Client: How should a nanobody grip a surface where acidic and basic side chains lie among greasy ones and exposed backbone? The target is pyridoxal phosphate homeostasis protein.

Target sequence: MAQYSHVIDALKGVQQRISQIQQKTGSTRPINLVAVSKTKPAEIIKACYDAGHRHFGENYVQELIDKSKELPQDIKWHFIGHLQSNKCKNLLEVKNIHMVESVDSLKLAKTLSKHYNGPQPLNIMVQINTSGETNKGGINPGQCVEVVQWIQTELRNLKFCGLMTIGSVEASNSTTENPDFKCLLDCRKQLVTGLSMEEELIDLSMGMSSDYEMAVQMGSTNVRVGSTIFGAREYNK

Starting nanobody: QLQLVESGGGLVQAGGSMRLSCAASRNISSFTIGWHRQAPGKQRELVAKIRKKKIYYADSVKGRFTISRDNTKNTVYLQMNSLKVEDTAVYYCAALVRENRRLYWGQGTQVTVSS

Modelled complex:
């Protein structure tokens, strides 16, 4: 029975669309597709894995722990949800965690560093509050250089890989140029001009199901696509 | 591990010149190297950086400061001309190591420009 053929077709469709946009913009920088599998059963993730996909995104620590026990150990897990400091130790039980994309404070970075004891530095992204909404996670854009400088200098078992934003719902639905993505681009520019950093070594995690095409056009290097691949979420979170 | 040691700082009169050196503990030809400065009560700011042939200068120092590199000595220089009191700061050398994406800093050297 081809139970998940439509999911595999959707996954391939998203990848093809990303490639088409890259051809039009002339970009050759690899763009990573993170399949956002939160609230989905392990068997649908396994189907995508058997089709060759390795990068999956999860929002909830216990769900990720449970799934990682059931699924192949060469899956590259991205944690993309809000991470409470008291959950860092539990999250780091997942041995094949590839990226924590939602580091939204220096305190959280310090907590991850304190509990992390793996053989390679833990990959992280710093989440920026690009919309200014007080109920959204993320560091104020004006603090980006200071926070990244501290991480890069003091937290040697963390590897700063780039910046992440979720953005606002309004921007994702209504603009021809997304102001949240522009804000994240400006933060990267500030790192390049304000520190001795290089643009090509700073990933941008921006773009989700409703706006990943615009995000790729604007220079995203990491997109987080859920409902376009797996269908609508049961929970609206 | 990468170690960076700055030297060449000191006291200089306004209008004068000074050359800072940043000696690295290993080959730096592939690194991005930058000079930063921190004046009392202010945040550290990038002054100049170099990667291969690409050079950046902050607007406040353009035309007065020159960054250069001698790869045979693993050393980066900052030539500072037409110095102003406002250039008074601790100057830090920084290097980005591409493999681990980590920034390394020296201990800093004081530059004091007297009127």
């Amino acid at each position: 029975m081809a139970q998940y053929s439509h999911v595999i077709d959707a996954l391939k469709g998203v990848q093809q669309r990303i490639s088409q946009i890259q051809q039009k913009t002339g970009s050759t920088r690899p763009i990573n597709l993170v399949a956002v599998s939160k609230t989905k059963p392990a068997e649908i993730i396994k189907a995508c894995y058997d089709a060759g996909h390795r990068h999956f995104g999860e929002n909830y620590v216990q769900e990720l722990i449970d799934k990682s026990k059931e699924l192949p150990q060469d899956i590259k897990w991205h944690f993309i949800g809000h991470l409470q400091s008291n959950k860092c130790k539990n999250l780091l039980e997942v041995k094949n965690i590839h990226m924590v994309e939602s580091v939204d404070s220096l305190k959280l970075a310090k907590t991850l560093s304190k509990h992390y004891n793996g053989p390679q530095p833990l990959n992280i992204m710093v989440q920026i509050n690009t919309s200014g909404e007080t109920n959204k996670g993320g560091i104020n854009p004006g603090q980006c250089v200071e926070v990244v400088q501290w991480i890069q200098t003091e937290l040697r078992n963390l590897k700063f890989c780039g910046l992440m934003t979720i953005g606002s719902v309004e921007a994702s639905n209504s603009t021809t140029e997304n102001p949240d993505f522009k804000c994240l681009l400006d933060c990267r520019k500030q790192l390049v001009t304000g520190l001795s950093m290089e643009e090509e070594l700073i990933d941008l995690s921006m773009g989700m199901s409703s706006d990943y095409e615009m995000a790729v056009q604007m220079g995203s290097t990491n997109v987080r696509v859920g409902s376009t691949i797996f269908g609508a979420r049961e929970y609206n979170k | 591990q990468l170690q960076l040691v700055e030297s060449g700082g000191g006291l200089v009169q306004a209008g004068g010149s000074m050359r800072l050196s940043c000696a690295a503990s290993r080959n730096i030809s592939s690194f991005t190297i930058g000079w930063h400065r921190q004046a009392p009560g202010k945040q550290r700011e990038l002054v100049a950086k170099i990667r291969k042939k690409k050079i950046y200068y902050a607007d406040s120092v353009k035309g007065r400061f020159t960054i250069s590199r001698d790869n045979t000595k693993n050393t980066v220089y900052l030539q500072m001309n037409s110095l102003k009191v406002e250039d008074t700061a601790v100057y830090y050398c920084a290097a980005l190591v591409r493999e681990n994406r980590r920034l390394y800093w020296g201990q800093g050297t004081q530059v004091t420009v007297s009127s």

Consultant: It has to balance charge, packing and hydrogen bonding. All structures and binding effects here are computed predictions, not measurements. Numbering runs sequentially along each chain, without an antibody scheme.

Client: What does R102L do, in the binder's CDR3 loop?

Consultant: Predicted affinity falls sharply. The arginine rests against target R156 despite their shared positive charge. Leucine would remove that repulsion, but the variant cannot be placed reliably, so contacts don't explain the loss.

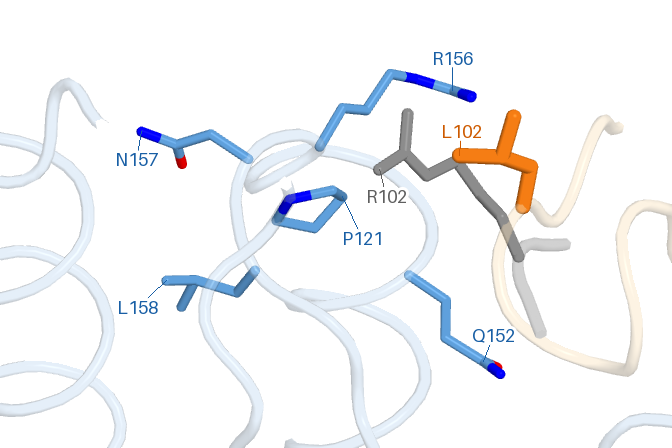
R102L near target Q152, R156 and L158, with the old side chain gray, the new one orange and target residues blue. The close-ups each come from a single predicted structure, whose polar contacts are dashed; the discussion ignores those that don't recur across predictions.

Client: And N100T, in the same loop?

Consultant: Computed binding goes up greatly, making this the best design so far. Asparagine only grazes target K159, and threonine grazes L158 and K159. Elsewhere, binder Y104 gains packing and a hydrogen bond with target R156, while binder R101 and W105 each lose a hydrogen bond. The branched threonine may help by reshaping the loop.

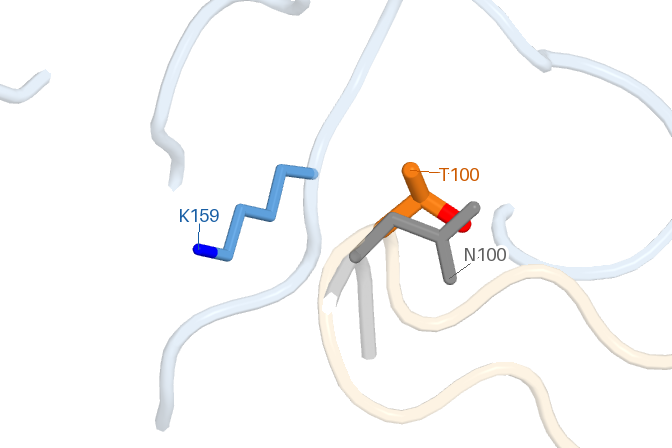
N100T beside target K159.

Client: With N100T kept, what about neighbouring E99D?

Consultant: It is predicted to be tolerated, with no real gain, and isn't kept. Either residue hydrogen-bonds to target K159 through its own backbone, which a shorter side chain leaves available.

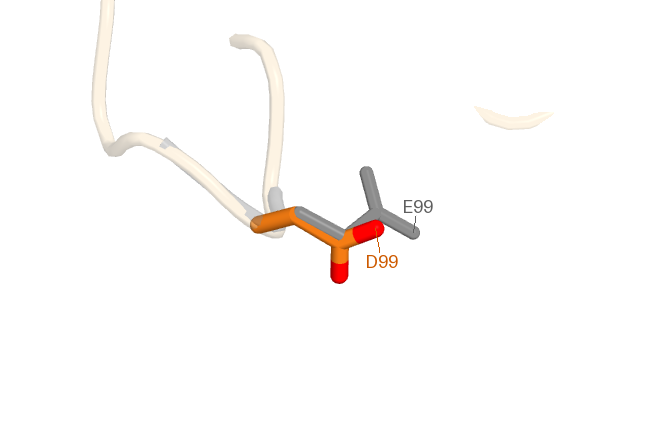
E99D, with no target residue near enough to draw.

Client: How does R101V fare, also in CDR3?

Consultant: It is predicted to be very damaging. Arginine lies against target K159 and L201 and hydrogen-bonds to L201's backbone. Valine keeps the K159 contact and gains a backbone bond to target Q152, but seems too short to reach L201. Binder Y104 also lets go of target R156.

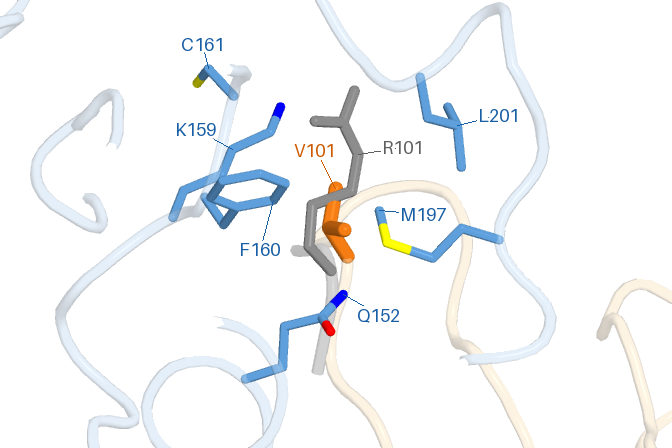
R101V among target Q152, K159 and L201.

Client: What about the conservative CDR3 pair R98K/E99D?

Consultant: Predicted affinity falls. Lysine still touches target L201 but loses arginine's salt bridge to target E198, while binder D99 keeps its backbone bond. Since E99D alone changes little, lysine is the likelier cause.

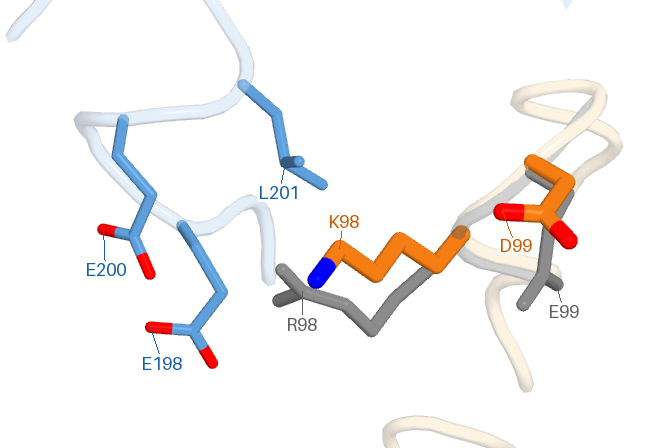
R98K/E99D with target E198, E200 and L201.

Client: And G34H/R51K, in CDR1 and CDR2?

Consultant: Computed binding goes down steeply. Beforehand, binder G34 just brushes target S196, and binder R51 brushes target E198. The variant has no dependable placement. Histidine may crowd the space glycine leaves, but this step cannot separate the substitutions.

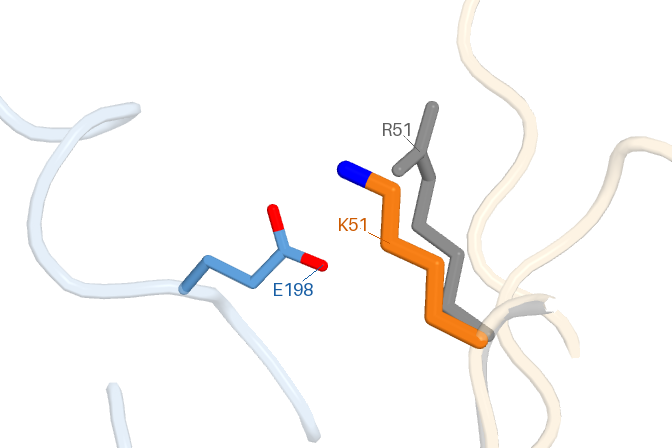
R51K near target E198, with the variant overlaid on the earlier design's pose.

Client: Back in CDR3, what comes of L96Y/E99D?

Consultant: A large fall in predicted affinity. Leucine sits against target M197, and tyrosine extends to E198 and L201 as well. However, binder residue 99 loses its backbone bond, binder L103 its packing against target Q152, and binder Y104 its hold on target R156. The bulky ring may displace the loop.

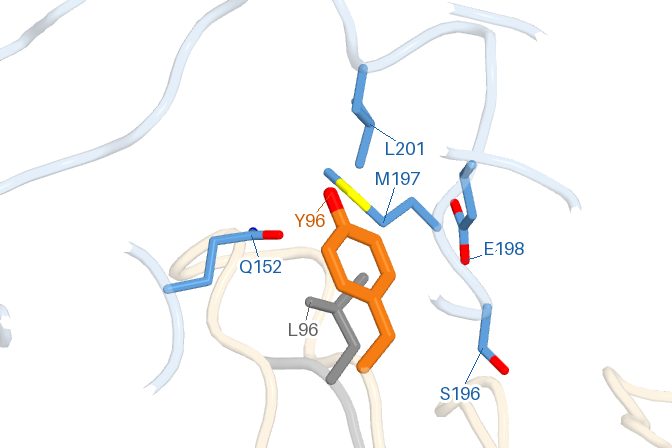
L96Y among target M197, E198 and L201.

Client: What about R98H/Y104E, on either side of that loop?

Consultant: The pair is predicted to be damaging. Histidine stays against target L201 but lacks the E198 salt bridge. Glutamate trades tyrosine's packing and hydrogen bond for a salt bridge with target R156, while binder L103 loses target Q152. The new charge pairing apparently doesn't repay the losses.

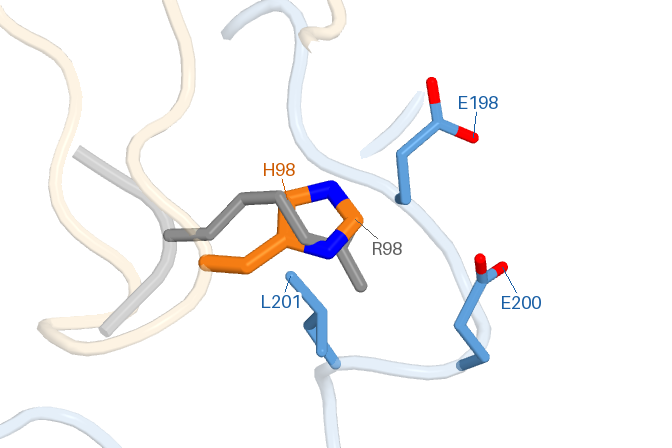
R98H with target E198, E200 and L201.

Client: And L103S/Y104S, at the end of CDR3?

Consultant: Computed binding goes down. Binder L103 nestles against target Q152 and L195 and pairs backbones with Q152, whereas serine only bonds to L195's backbone. Binder S104 loses tyrosine's contact with target R156. The serines probably cover too little surface.

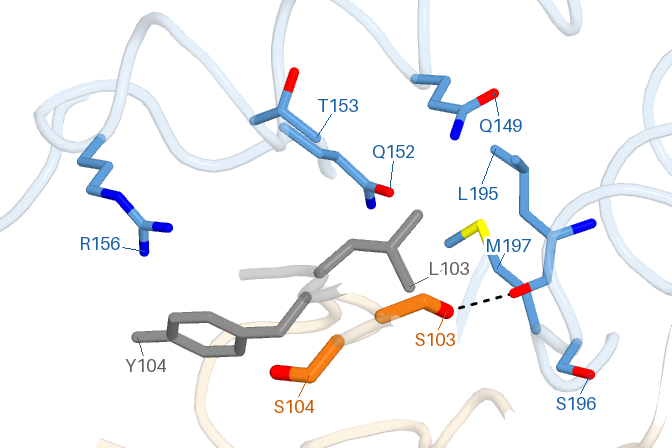
L103S/Y104S near target Q152, R156 and L195.

Client: What happens with two CDR3 aromatics, E99Y/R101Y?

Consultant: Predicted affinity falls a long way, and no convincing bound arrangement emerges. The original residues hydrogen-bond to target K159 and L201. Rigid rings may fit poorly there, though neither can be blamed individually.

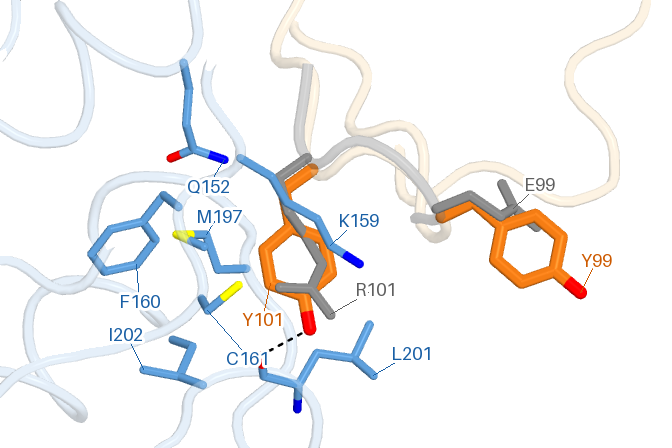
E99Y/R101Y near target Q152, K159 and L201.

Client: How about V97I/R102L, within the same loop?

Consultant: This step is predicted to be advantageous, and both substitutions join N100T. Binder residue 97 has no stable target contact either way. Leucine gives up a hydrogen bond to target R156's backbone but keeps the packing without the repulsion, and binder R101 regains its backbone bond to target Q152. Given the earlier loss with R102L, leucine's value seems to depend on binder T100, I97 or both.

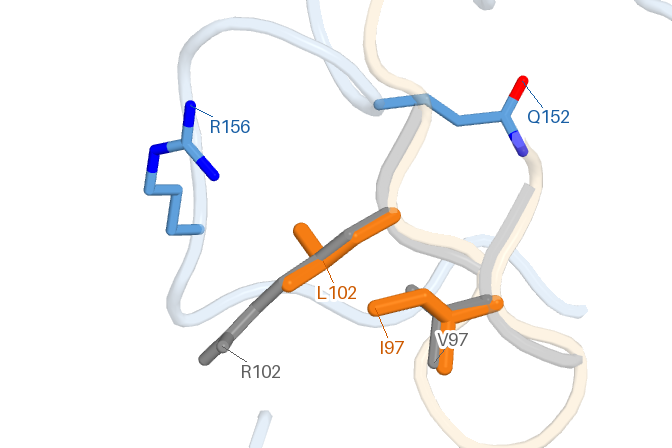
V97I/R102L with target Q152 and R156.

Client: On that design, what does R98K do alone?

Consultant: Computed binding goes down. Contact with target L201 survives, but the salt bridges to target E198 and E200 vanish, as does binder R51's bridge to E198. Charge alone seems insufficient: arginine's broad guanidinium group can span carboxylates more readily than lysine's amine.

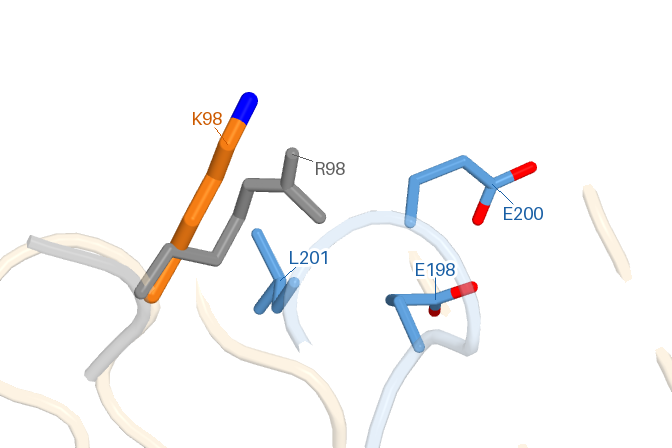
R98K beside target E198, E200 and L201.

Client: And K49E/L103Y, in CDR2 and CDR3?

Consultant: They are predicted to be severely damaging. Binder K49 touches target S196 and bonds to M197's backbone, while binder L103 fits against target Q152, T153 and L195. The variant's placement is uncertain. Glutamate cannot donate lysine's hydrogen bond and tyrosine may be too large, so either could be responsible.

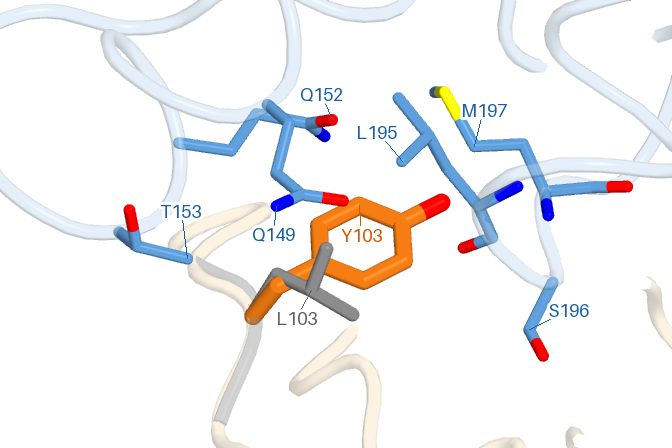
L103Y near target Q152, T153 and L195, with the variant overlaid on the earlier design's pose.

Client: What about L96H/L102R, both in CDR3?

Consultant: Predicted affinity falls heavily. Histidine keeps target M197 and adds E198 and L201. Arginine bonds to the backbones of target Q152 and R156, but restores the repulsion with R156. Binder K49 and L103 lose their bonds to the target backbone, which may outweigh the additions.

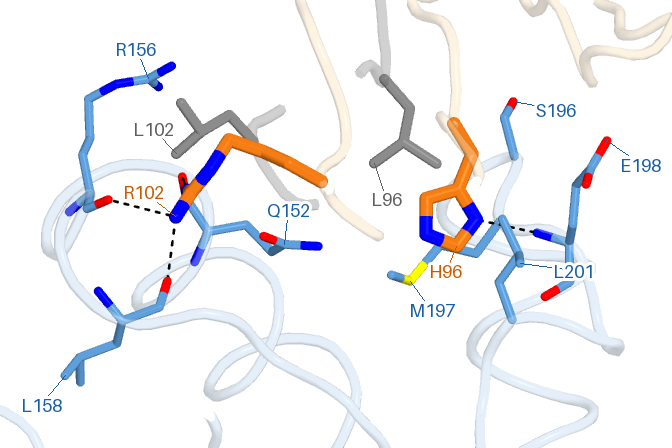
L96H/L102R among target Q152, R156, M197 and E198.

Client: And F31D/L96H, pairing that histidine with a CDR1 substitution?

Consultant: Computed binding goes up, and both are carried forward. Histidine retains leucine's contact with target M197 and adds a hydrogen bond to target Q152, so its fit appears to depend on context. Binder residue 31 makes no lasting contact before or after. Target E198 now forms a salt bridge with binder K49 instead of R51 and R98. Neither substitution can take sole credit.

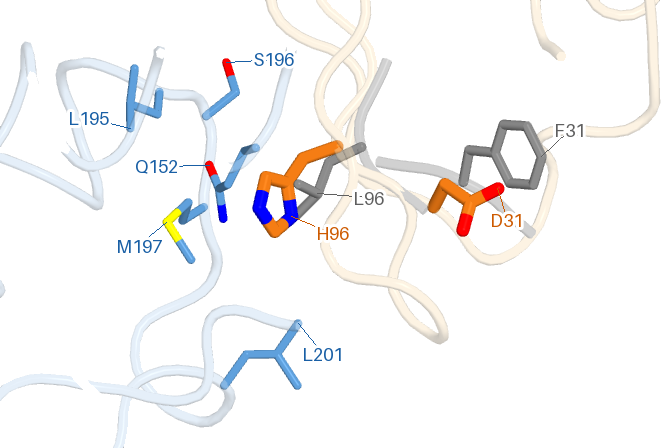
F31D/L96H with target Q152, L195 and M197.

Client: What does I28V/S30D do in CDR1?

Consultant: Predicted affinity rises, giving a new best design so far. Neither position steadily touches the target before or after, so the contacts leave this gain unexplained.

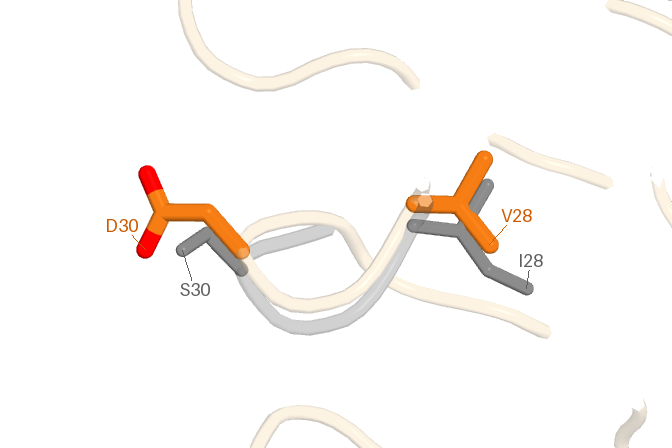
I28V/S30D, with no target residue near enough to draw.

Client: And R98K/R101N in CDR3?

Consultant: Computed binding goes far down. Lysine keeps target L201 but loses the E200 salt bridge. Asparagine preserves hydrogen bonds to target Q152 and F160, yet loses the packing against K159 and L201 and the bond to L201's backbone. Arginine's reach probably matters.

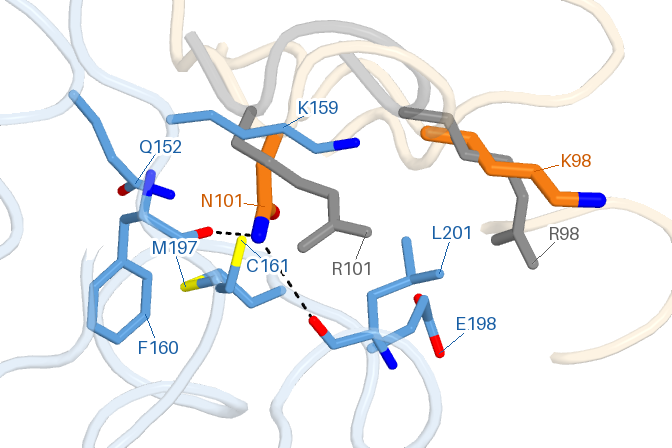
R98K/R101N among target Q152, K159, F160 and L201.

Client: Which design comes out best overall?

Consultant: The one carrying I28V/S30D/F31D/L96H/V97I/N100T/R102L, whose predicted binding is far better than the starting nanobody's.

Final sequence: QLQLVESGGGLVQAGGSMRLSCAASRNVSDDTIGWHRQAPGKQRELVAKIRKKKIYYADSVKGRFTISRDNTKNTVYLQMNSLKVEDTAVYYCAAHIRETRLLYWGQGTQVTVSS

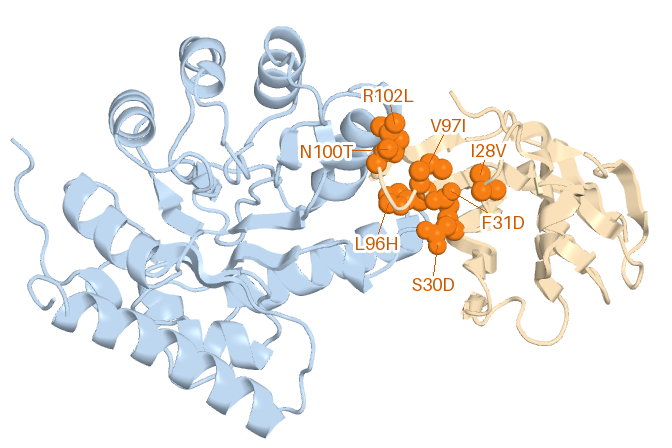
The final complex, with the target pale blue, the binder pale orange and side chains that differ from the start as orange spheres.

Client: So what does this target want from a binder?

Consultant: The predictions favor positive side chains facing target E198 and E200, supplied by binder K49, K54 and R98, with arginine preferred at 98. They also favor a long hydrogen-bond donor, binder R101, reaching the backbone of target F160 and L201.

Along the target's Q152 helix and the following R156, they favor binder L103 for packing, Y104 for hydrogen bonding and, alongside T100 and I97, uncharged L102. Binder H96 links target M197 and Q152 in the final setting, while binder T32 and H36 hold target S196.

They disfavor lysine at binder position 98, shorter residues at 101, and the combinations placing tyrosine at 96, 101 or 103, serines at 103 and 104, histidine at 34, or an acid at 49. Extra contacts don't guarantee better computed binding, and a substitution that loses in one setting can belong to a better design in another.